# Substitutions at a nanobody's interface with a mannose PTS protein

The surface covered by this nanobody combined hydrophobic side chains from helices and loops with several charged and polar groups. It belonged to the PTS system mannose-specific EIIBCA component from Bacillota, possibly represented here by a single domain.

Target sequence: MSSIIQKECIVFDIDTYDKNEAILTLVKKLKEQEKITSIDNFYQDVLDREKVAPTAIGYNIGLPHGRTNNVIEPAVCFGRLNNEIIWNEETKEVANIIILIAVPQDNEGNLHMQILSKLARKLMHEDFRNQLLNSKKAEVYKLLCEGLEV

Starting nanobody: EVQLVESGGGLVKPGGSLRLSCAASGFTLSDYAMAWFRQAPGKEREFVSAIRSSGIRLYADSVKGRFTISRDNAKNSLYLQMNSLRAEDTAVYYCARAKYEGIFFYPEMMDYWGQGTLVTVSS

Folding the sequences together gives this model.
């Protein structure tokens, strides 16, 4: 019942070569779904986190995230990019899938770790990654709901 | 039994260098993402560097250009070369094995830890 991801937060065909524009696209979706208080404030929170250590995890996936008072309730937003974007300038690792994770600052301290752990376990499987990249929106929504459930 | 044993810590002056070693046993080190973390007194353990099983190396912004992670698969060992050391690098340094290949920025993502080796940078 508590859905951390909504169908409206699954975005295909993001058409940019700029990492920050790709992140902003997903931040705007979270605002449209009333998960964050301000586009600009949450966007900056995510960019500040990326500066500490870019969230390229390999497999052409980025995991931008923010844990901040600017998040109303926990949410995940999935983006599939038309083009590979450099996600870590030092390693030259790219992303063609990004999964934006938003959690409130006072979430008991481990909710974003739970989300990250669940995603990590699923994303290590090549067939799961291929389904996220190639499947229709309804199937991607189903896969993410299942992957983020207990 | 999985074990990680760090060595090479010590006292060094600012601008100096140290090389940390981590001997792994009970598993093949190159099959996993391996990481270095550090913990200064009164602070939380923080990410320093990682190497993926693929060999891709990652660094926290605070150590880029100064620290180099490497491994020797024949010796089943992980290394951290620390150059241009600063007072803020003073900490206990830990070798750790990641639970998941792609996510190692947080201590909660590690399943095994070494005992730690103390690095003190002091004039």
């Amino acid at each position: 019942m508590s859905s951390i991801i909504q169908k409206e937060c699954i975005v295909f065909d993001i058409d940019t070569y700029d990492k920050n524009e790709a992140i902003l696209t997903l931040v705007k979706k979270l605002k449209e779904q009333e998960k964050i208080t301000s586009i600009d404030n949450f966007y900056q929170d995510v960019l500040d986190r990326e500066k500490v250590a870019p969230t390229a995890i390999g497999y052409n996936i980025g995991l931008p995230h923010g844990r901040t008072n600017n998040v109303i309730e926990p949410a995940v937003c999935f983006g599939r990019l038309n083009n590979e974007i450099i996600w870590n300038e030092e390693t030259k690792e790219v992303a063609n899938i990004i999964i934006l994770i938003a959690v409130p600052q006072d979430n008991e301290g481990n909710l974003h770790m739970q989300i990250l752990s669940k995603l990590a376990r699923k994303l290590m499987h090549e067939d799961f990654r291929n389904q996220l990249l190639n499947s229709k929106k309804a199937e991607v929504y189903k896969l993410l709901c299942e992957g983020l459930e207990v | 039994e999985v074990q990680l044993v760090e060595s090479g810590g010590g006292l060094v002056k600012p601008g100096g260098s140290l090389r940390l070693s981590c001997a792994a046993s009970g598993f093949t080190l190159s099959d996993y993402a391996m990481a270095w973390f550090r913990q200064a007194p009164g602070k939380e353990r923080e990410f320093v560097s990682a190497i993926r099983s693929s060999g891709i190396r990652l660094y926290a912004d605070s150590v880029k250009g100064r620290f180099t992670i490497s491994r020797d698969n024949a010796k089943n060992s992980l290394y951290l070369q620390m150059n241009s050391l600063r007072a803020e690098d003073t900490a206990v340094y830990y070798c750790a094995r990641a639970k998941y290949e792609g996510i190692f920025f947080y201590p909660e993502m590690m399943d095994y830890w070494g005992q730690g080796t103390l690095v003190t940078v002091s004039s």

All structures and outcomes were computed rather than measured, so real binding may differ. Numbering runs sequentially along each chain and follows no antibody scheme. Each mutant was compared with the parent sequence, the best design up to that point.

## 1. R to N at position 52

The predicted affinity conferred by R to N at position 52 trailed far behind that of the parent sequence. In CDR2, R52 had hydrogen-bonded to the backbone of target A56 and I57, rested against I57 and formed a salt bridge with target E93. The mutant could not be placed reliably, perhaps because asparagine lacks arginine's reach and charge.

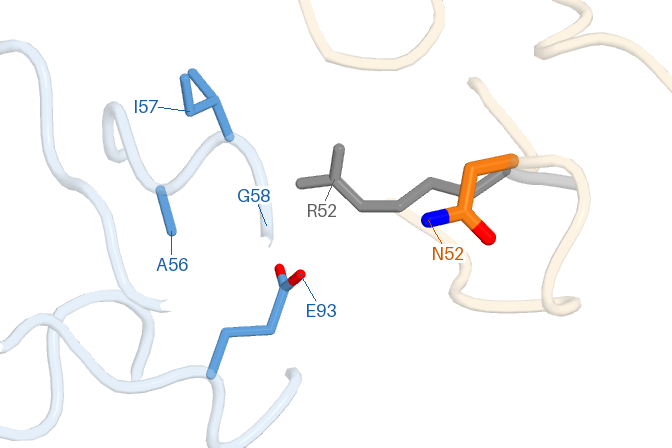
R to N at position 52, overlaid on the parent pose, with the old side chain gray, the new one orange and target A56, I57 and E93 blue. These views use one predicted model apiece and draw its polar contacts as dashes; the text counts only contacts that most of the models share.

## 2. Positions 101, 102 and 109

Taken together, E to S at position 101, G to M at 102 and M to E at 109 were expected to weaken binding. In CDR3, E101 and G102 had only grazed target Y59 and I57, respectively, whereas M109 lay against target M113, L116 and S117. No dependable pose emerged. A charge on that largely hydrophobic patch was a plausible cause, though it was not tested separately.

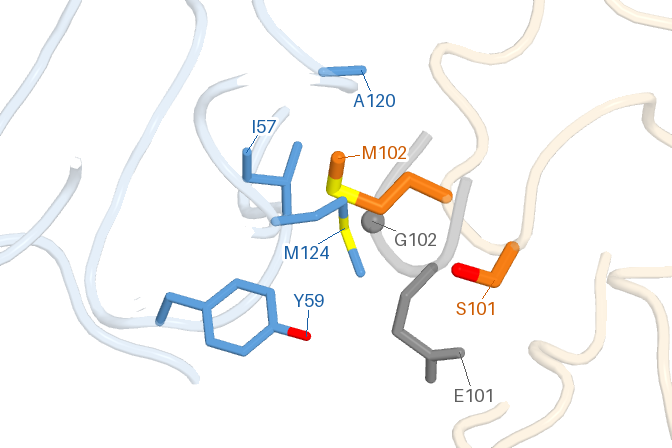
G to M at position 102 and E to S at 101, near target I57, Y59 and M124.

## 3. R to I at position 57

After R to I at position 57, modelled binding remained comparable. Both side chains at this CDR2 position merely brushed target T91, suggesting a peripheral role. Binder L58 lost its packing against T91 at no evident cost, and the substitution was not kept.

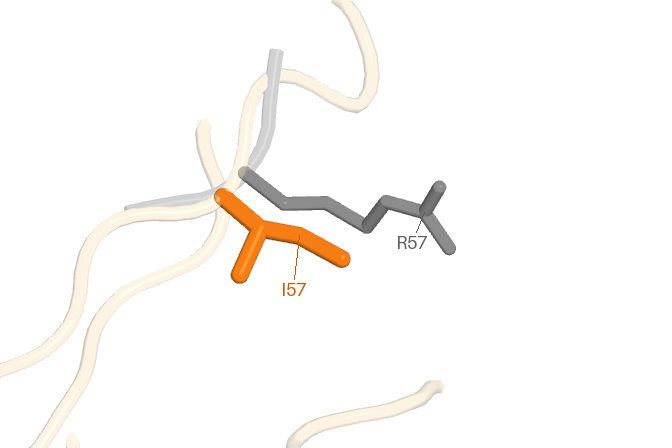
R to I at position 57, with no target residue near enough to draw.

## 4. Positions 57, 103 and 106

R to A at position 57, I to V at 103 and Y to M at 106 gave a far worse predicted binder. In CDR3, I103 had touched target L63 and A120, while Y106 hydrogen-bonded to target R49 and H65 and leaned on M113 and L116. The mutant's placement was uncertain. Since binder R57 had tolerated replacement, the likelier causes were the shorter valine or the loss of tyrosine's ring and hydroxyl.

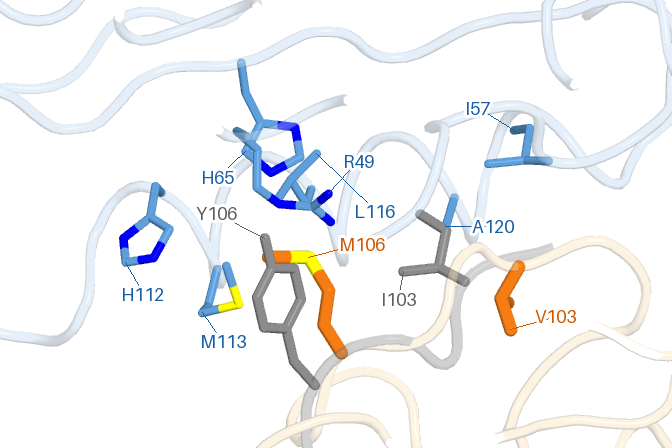
Y to M at position 106 and I to V at 103, near target R49, H65, L116 and A120.

## 5. R to E at position 52

With R to E at position 52, computed affinity fell far below that of the parent sequence. Glutamate cannot donate the hydrogen bonds that arginine made to the target backbone, and it would be expected to repel target E93. No convincing complex was found, and R52 stayed.

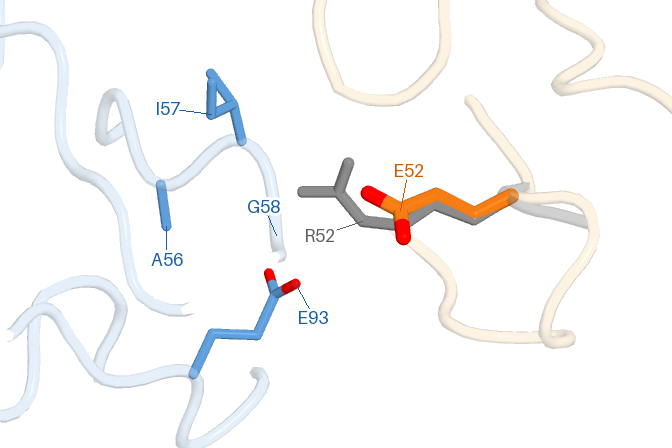
R to E at position 52, overlaid on the parent pose beside target A56, I57 and E93.

## 6. Positions 102, 105 and 110

The mutant with G to F at position 102, F to W at 105 and M to F at 110 was predicted to bind more tightly than the parent sequence. Where glycine had scarcely reached target I57, F102 packed against target I57, Y59, L123 and M124. Binder F105 had contacted target A53 and T55; W105 covered T55, I57 and H65. Binder position 110 made no steady contact before or after.

The larger rings probably buried more hydrophobic surface, although no single substitution could be credited. All three CDR3 substitutions entered the parent sequence.

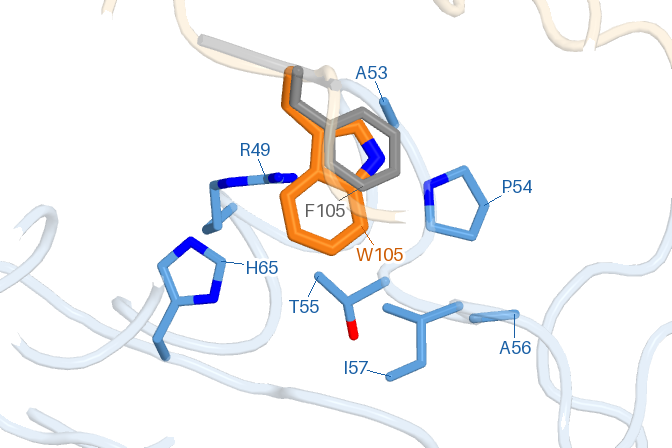
F to W at position 105, near target A53, T55, I57 and H65.

## 7. Positions 31, 105 and 109

After D to S at position 31, W to F at 105 and M to L at 109, predicted binding deteriorated. Position 31, in CDR1, had no lasting target contact either way. F105 only skimmed target R49 and T55, giving up tryptophan's broader packing, while L109 kept target M113 but exchanged L116 for S117. Either loss could have mattered, and the parent sequence stood.

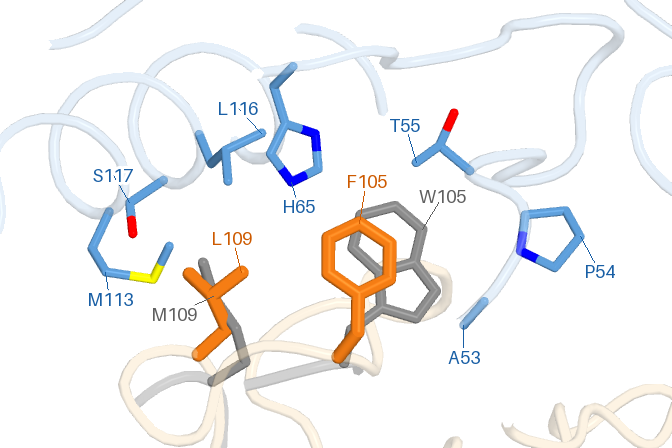
W to F at position 105 and M to L at 109, near target T55, H65, M113 and L116.

## 8. Y to H at position 59

Y to H at binder position 59 yielded a better predicted binder. The CDR2 tyrosine had hardly met target E90, whereas histidine packed against it and formed hydrogen bonds involving both side chain and backbone. The smaller polar ring apparently suited this acidic loop, and H59 was carried forward.

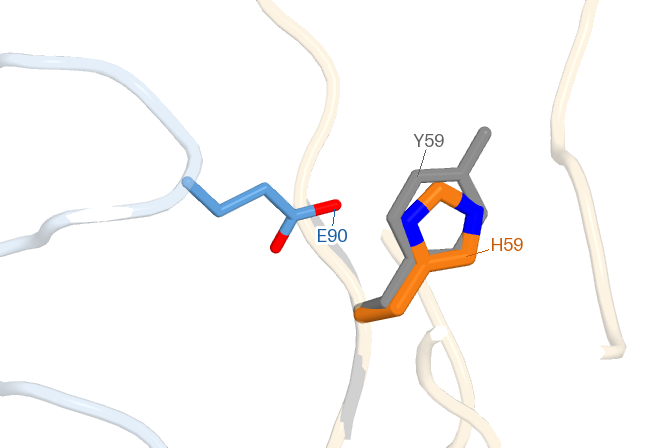
Y to H at binder position 59, beside target E90.

## 9. Positions 52, 57 and 102

The affinity expected from R to T at position 52, R to S at 57 and F to M at 102 lagged far behind that of the parent sequence. No reliable pose replaced the polar network of binder R52 or the packing of F102 against target I57, Y59 and M124. Binder R57 had been marginal. Judging from the single mutants, losing R52 may have been enough.

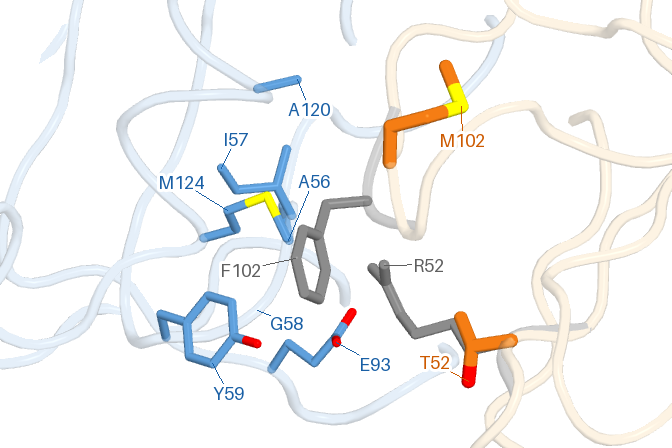
F to M at position 102 and R to T at 52, overlaid on the parent pose near target I57, Y59, E93 and M124.

## 10. Positions 52, 102 and 106

Together, R to Q at position 52, F to Y at 102 and Y to W at 106 were predicted to loosen binding greatly. The pose was unresolved, leaving several possible causes. Glutamine could not preserve the salt bridge to target E93, tyrosine brought a hydroxyl to a hydrophobic patch, and tryptophan lacked the hydroxyl that had probably engaged target R49 and H65.

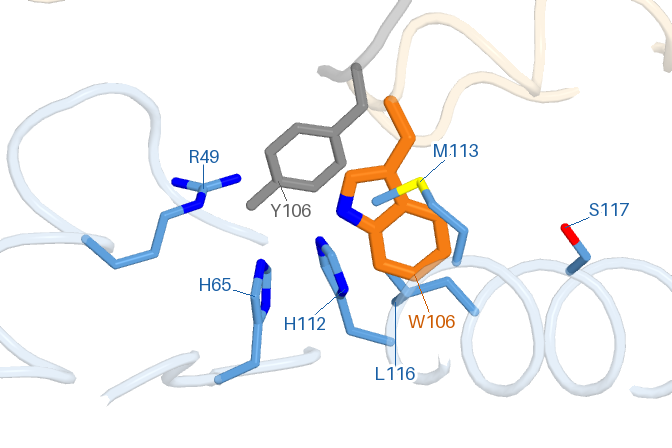
Y to W at position 106, overlaid on the parent pose near target R49, H65, M113 and L116.

## 11. Positions 102, 103 and 106

Following F to I at position 102, I to L at 103 and Y to E at 106, modelled binding deteriorated sharply. I102 still covered phenylalanine's patch, but L103 lost isoleucine's contacts with target L63, L116 and A120. E106 formed a salt bridge with target R49 and retained the H65 hydrogen bond and M113 contact, yet no longer packed against H65 or L116.

Binder F104 gained contact with target I57, L63 and L116, while W105 lost its packing on target I57 and H65, as did framework D61 on target V52. The new contacts apparently could not repay this disruption.

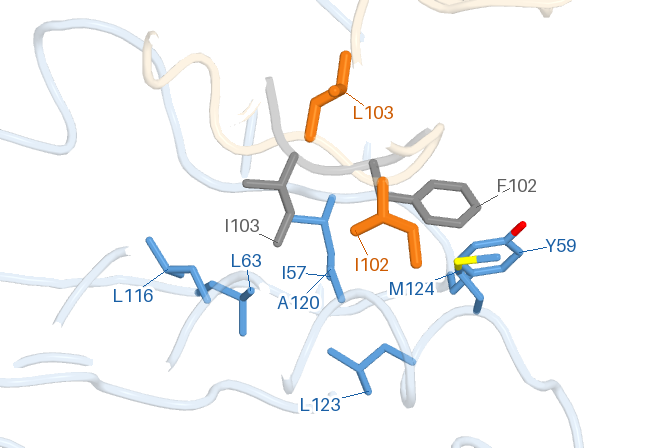
F to I at position 102 and I to L at 103, near target I57, L63, A120 and M124.

## 12. L to H at position 58

L to H at position 58 was predicted to be roughly neutral. The CDR2 leucine had lightly touched target N88, E90 and T91. Histidine settled against T91 and hydrogen-bonded to target E93, and binder Y100 gained a hydrogen bond to target R121. These added contacts did not explain the flat result, and L58 was retained.

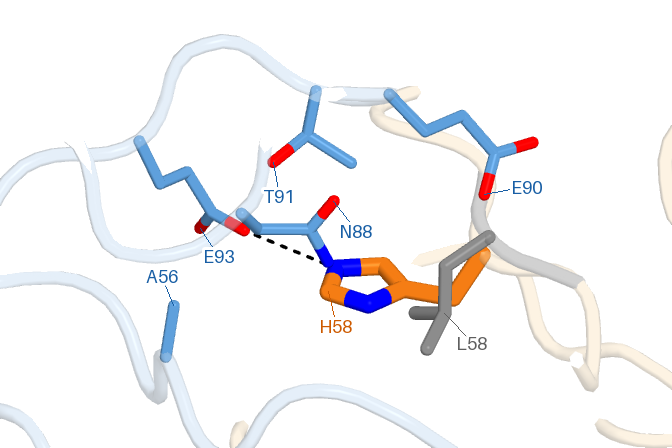
L to H at position 58, near target N88, E90, T91 and E93.

## 13. Positions 56, 108 and 109

With I to S at position 56, E to S at 108 and M to R at 109, computed affinity fell well short of the parent sequence's, by a large margin. Binder I56 had rested on target T91, E108 had hydrogen-bonded to target N110 and touched M113, and M109 had covered target M113 and L116. The mutant had no trustworthy pose. As in mutant 2, charge at binder position 109 was a suspect, though either serine could have contributed.

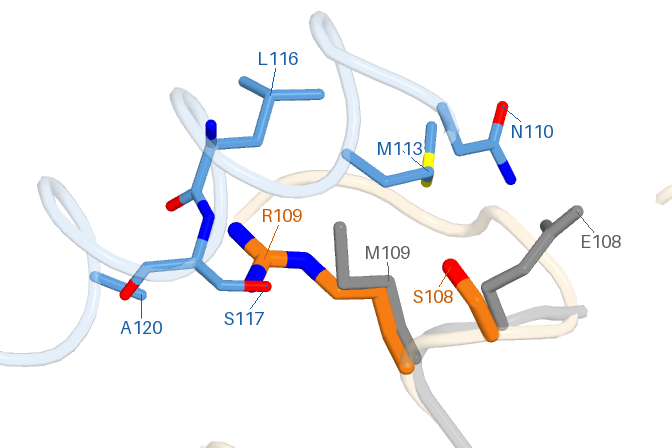
M to R at position 109 and E to S at 108, overlaid on the parent pose near target N110, M113 and L116.

## 14. Positions 56, 102 and 108

The mutant carrying I to T at position 56, F to H at 102 and E to R at 108 was expected to bind far less tightly than the parent sequence. It could not be positioned with confidence. The more polar T56 and H102 may have packed poorly against target T91 and the I57 patch, and arginine may not have preserved glutamate's hydrogen bond to target N110.

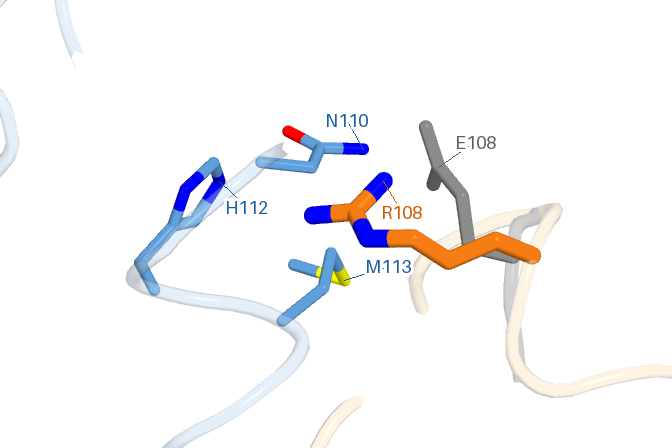
E to R at position 108, overlaid on the parent pose near target N110, H112 and M113.

## 15. Positions 103, 105 and 109

After I to L at position 103, W to F at 105 and M to L at 109, predicted binding worsened greatly. L103 kept only target L63, L109 kept only target M113, and F105 met target R49 instead of T55, I57 and H65. Binder D61 also lost its packing on target V52, and E108 its hydrogen bond to target N110. These conservative substitutions suggested that shape mattered alongside hydrophobicity.

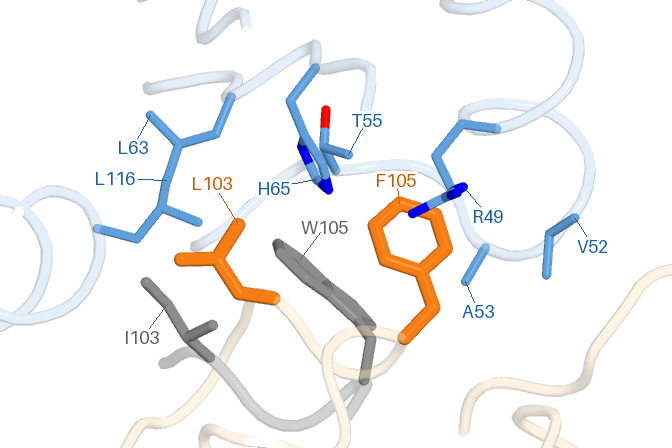
W to F at position 105 and I to L at 103, near target R49, T55, L63 and H65.

## What the predictions favored

The best design was mutant 8, which differed from the start by H59, F102, W105 and F110. It was predicted to bind far better than the starting nanobody, with moderate confidence in its interface.

Final sequence: EVQLVESGGGLVKPGGSLRLSCAASGFTLSDYAMAWFRQAPGKEREFVSAIRSSGIRLHADSVKGRFTISRDNAKNSLYLQMNSLRAEDTAVYYCARAKYEFIFWYPEMFDYWGQGTLVTVSS

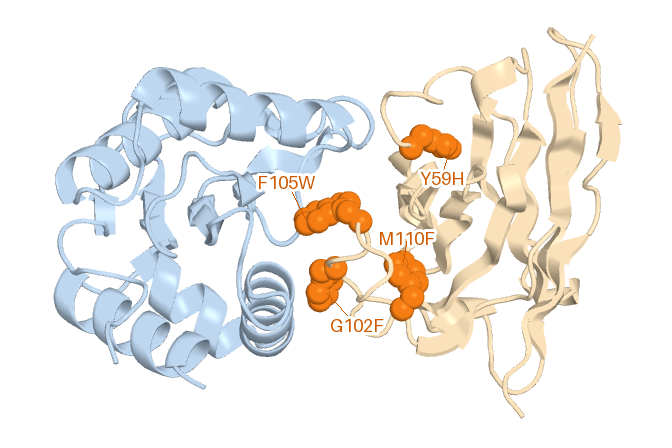
The final complex, with the target pale blue, the binder pale orange and the substituted side chains as orange spheres.

In CDR2, the predictions favored arginine at position 52, reaching the target's backbone and E93, and histidine at 59, engaging target E90. Single substitutions supported both, while binder positions 57 and 58 tolerated the single changes tried.

In CDR3, where the evidence came from combined substitutions, they favored large aromatics at 102 and 105 around target I57, isoleucine at 103 against target L63 and A120, and tyrosine at 106 for both packing and hydrogen bonds. Glutamate at 108 and methionine at 109 suited the surface around target M113. The predictions argued against replacing binder R52, placing charge at 106 or 109, and swapping well-fitted hydrophobic side chains for merely similar ones.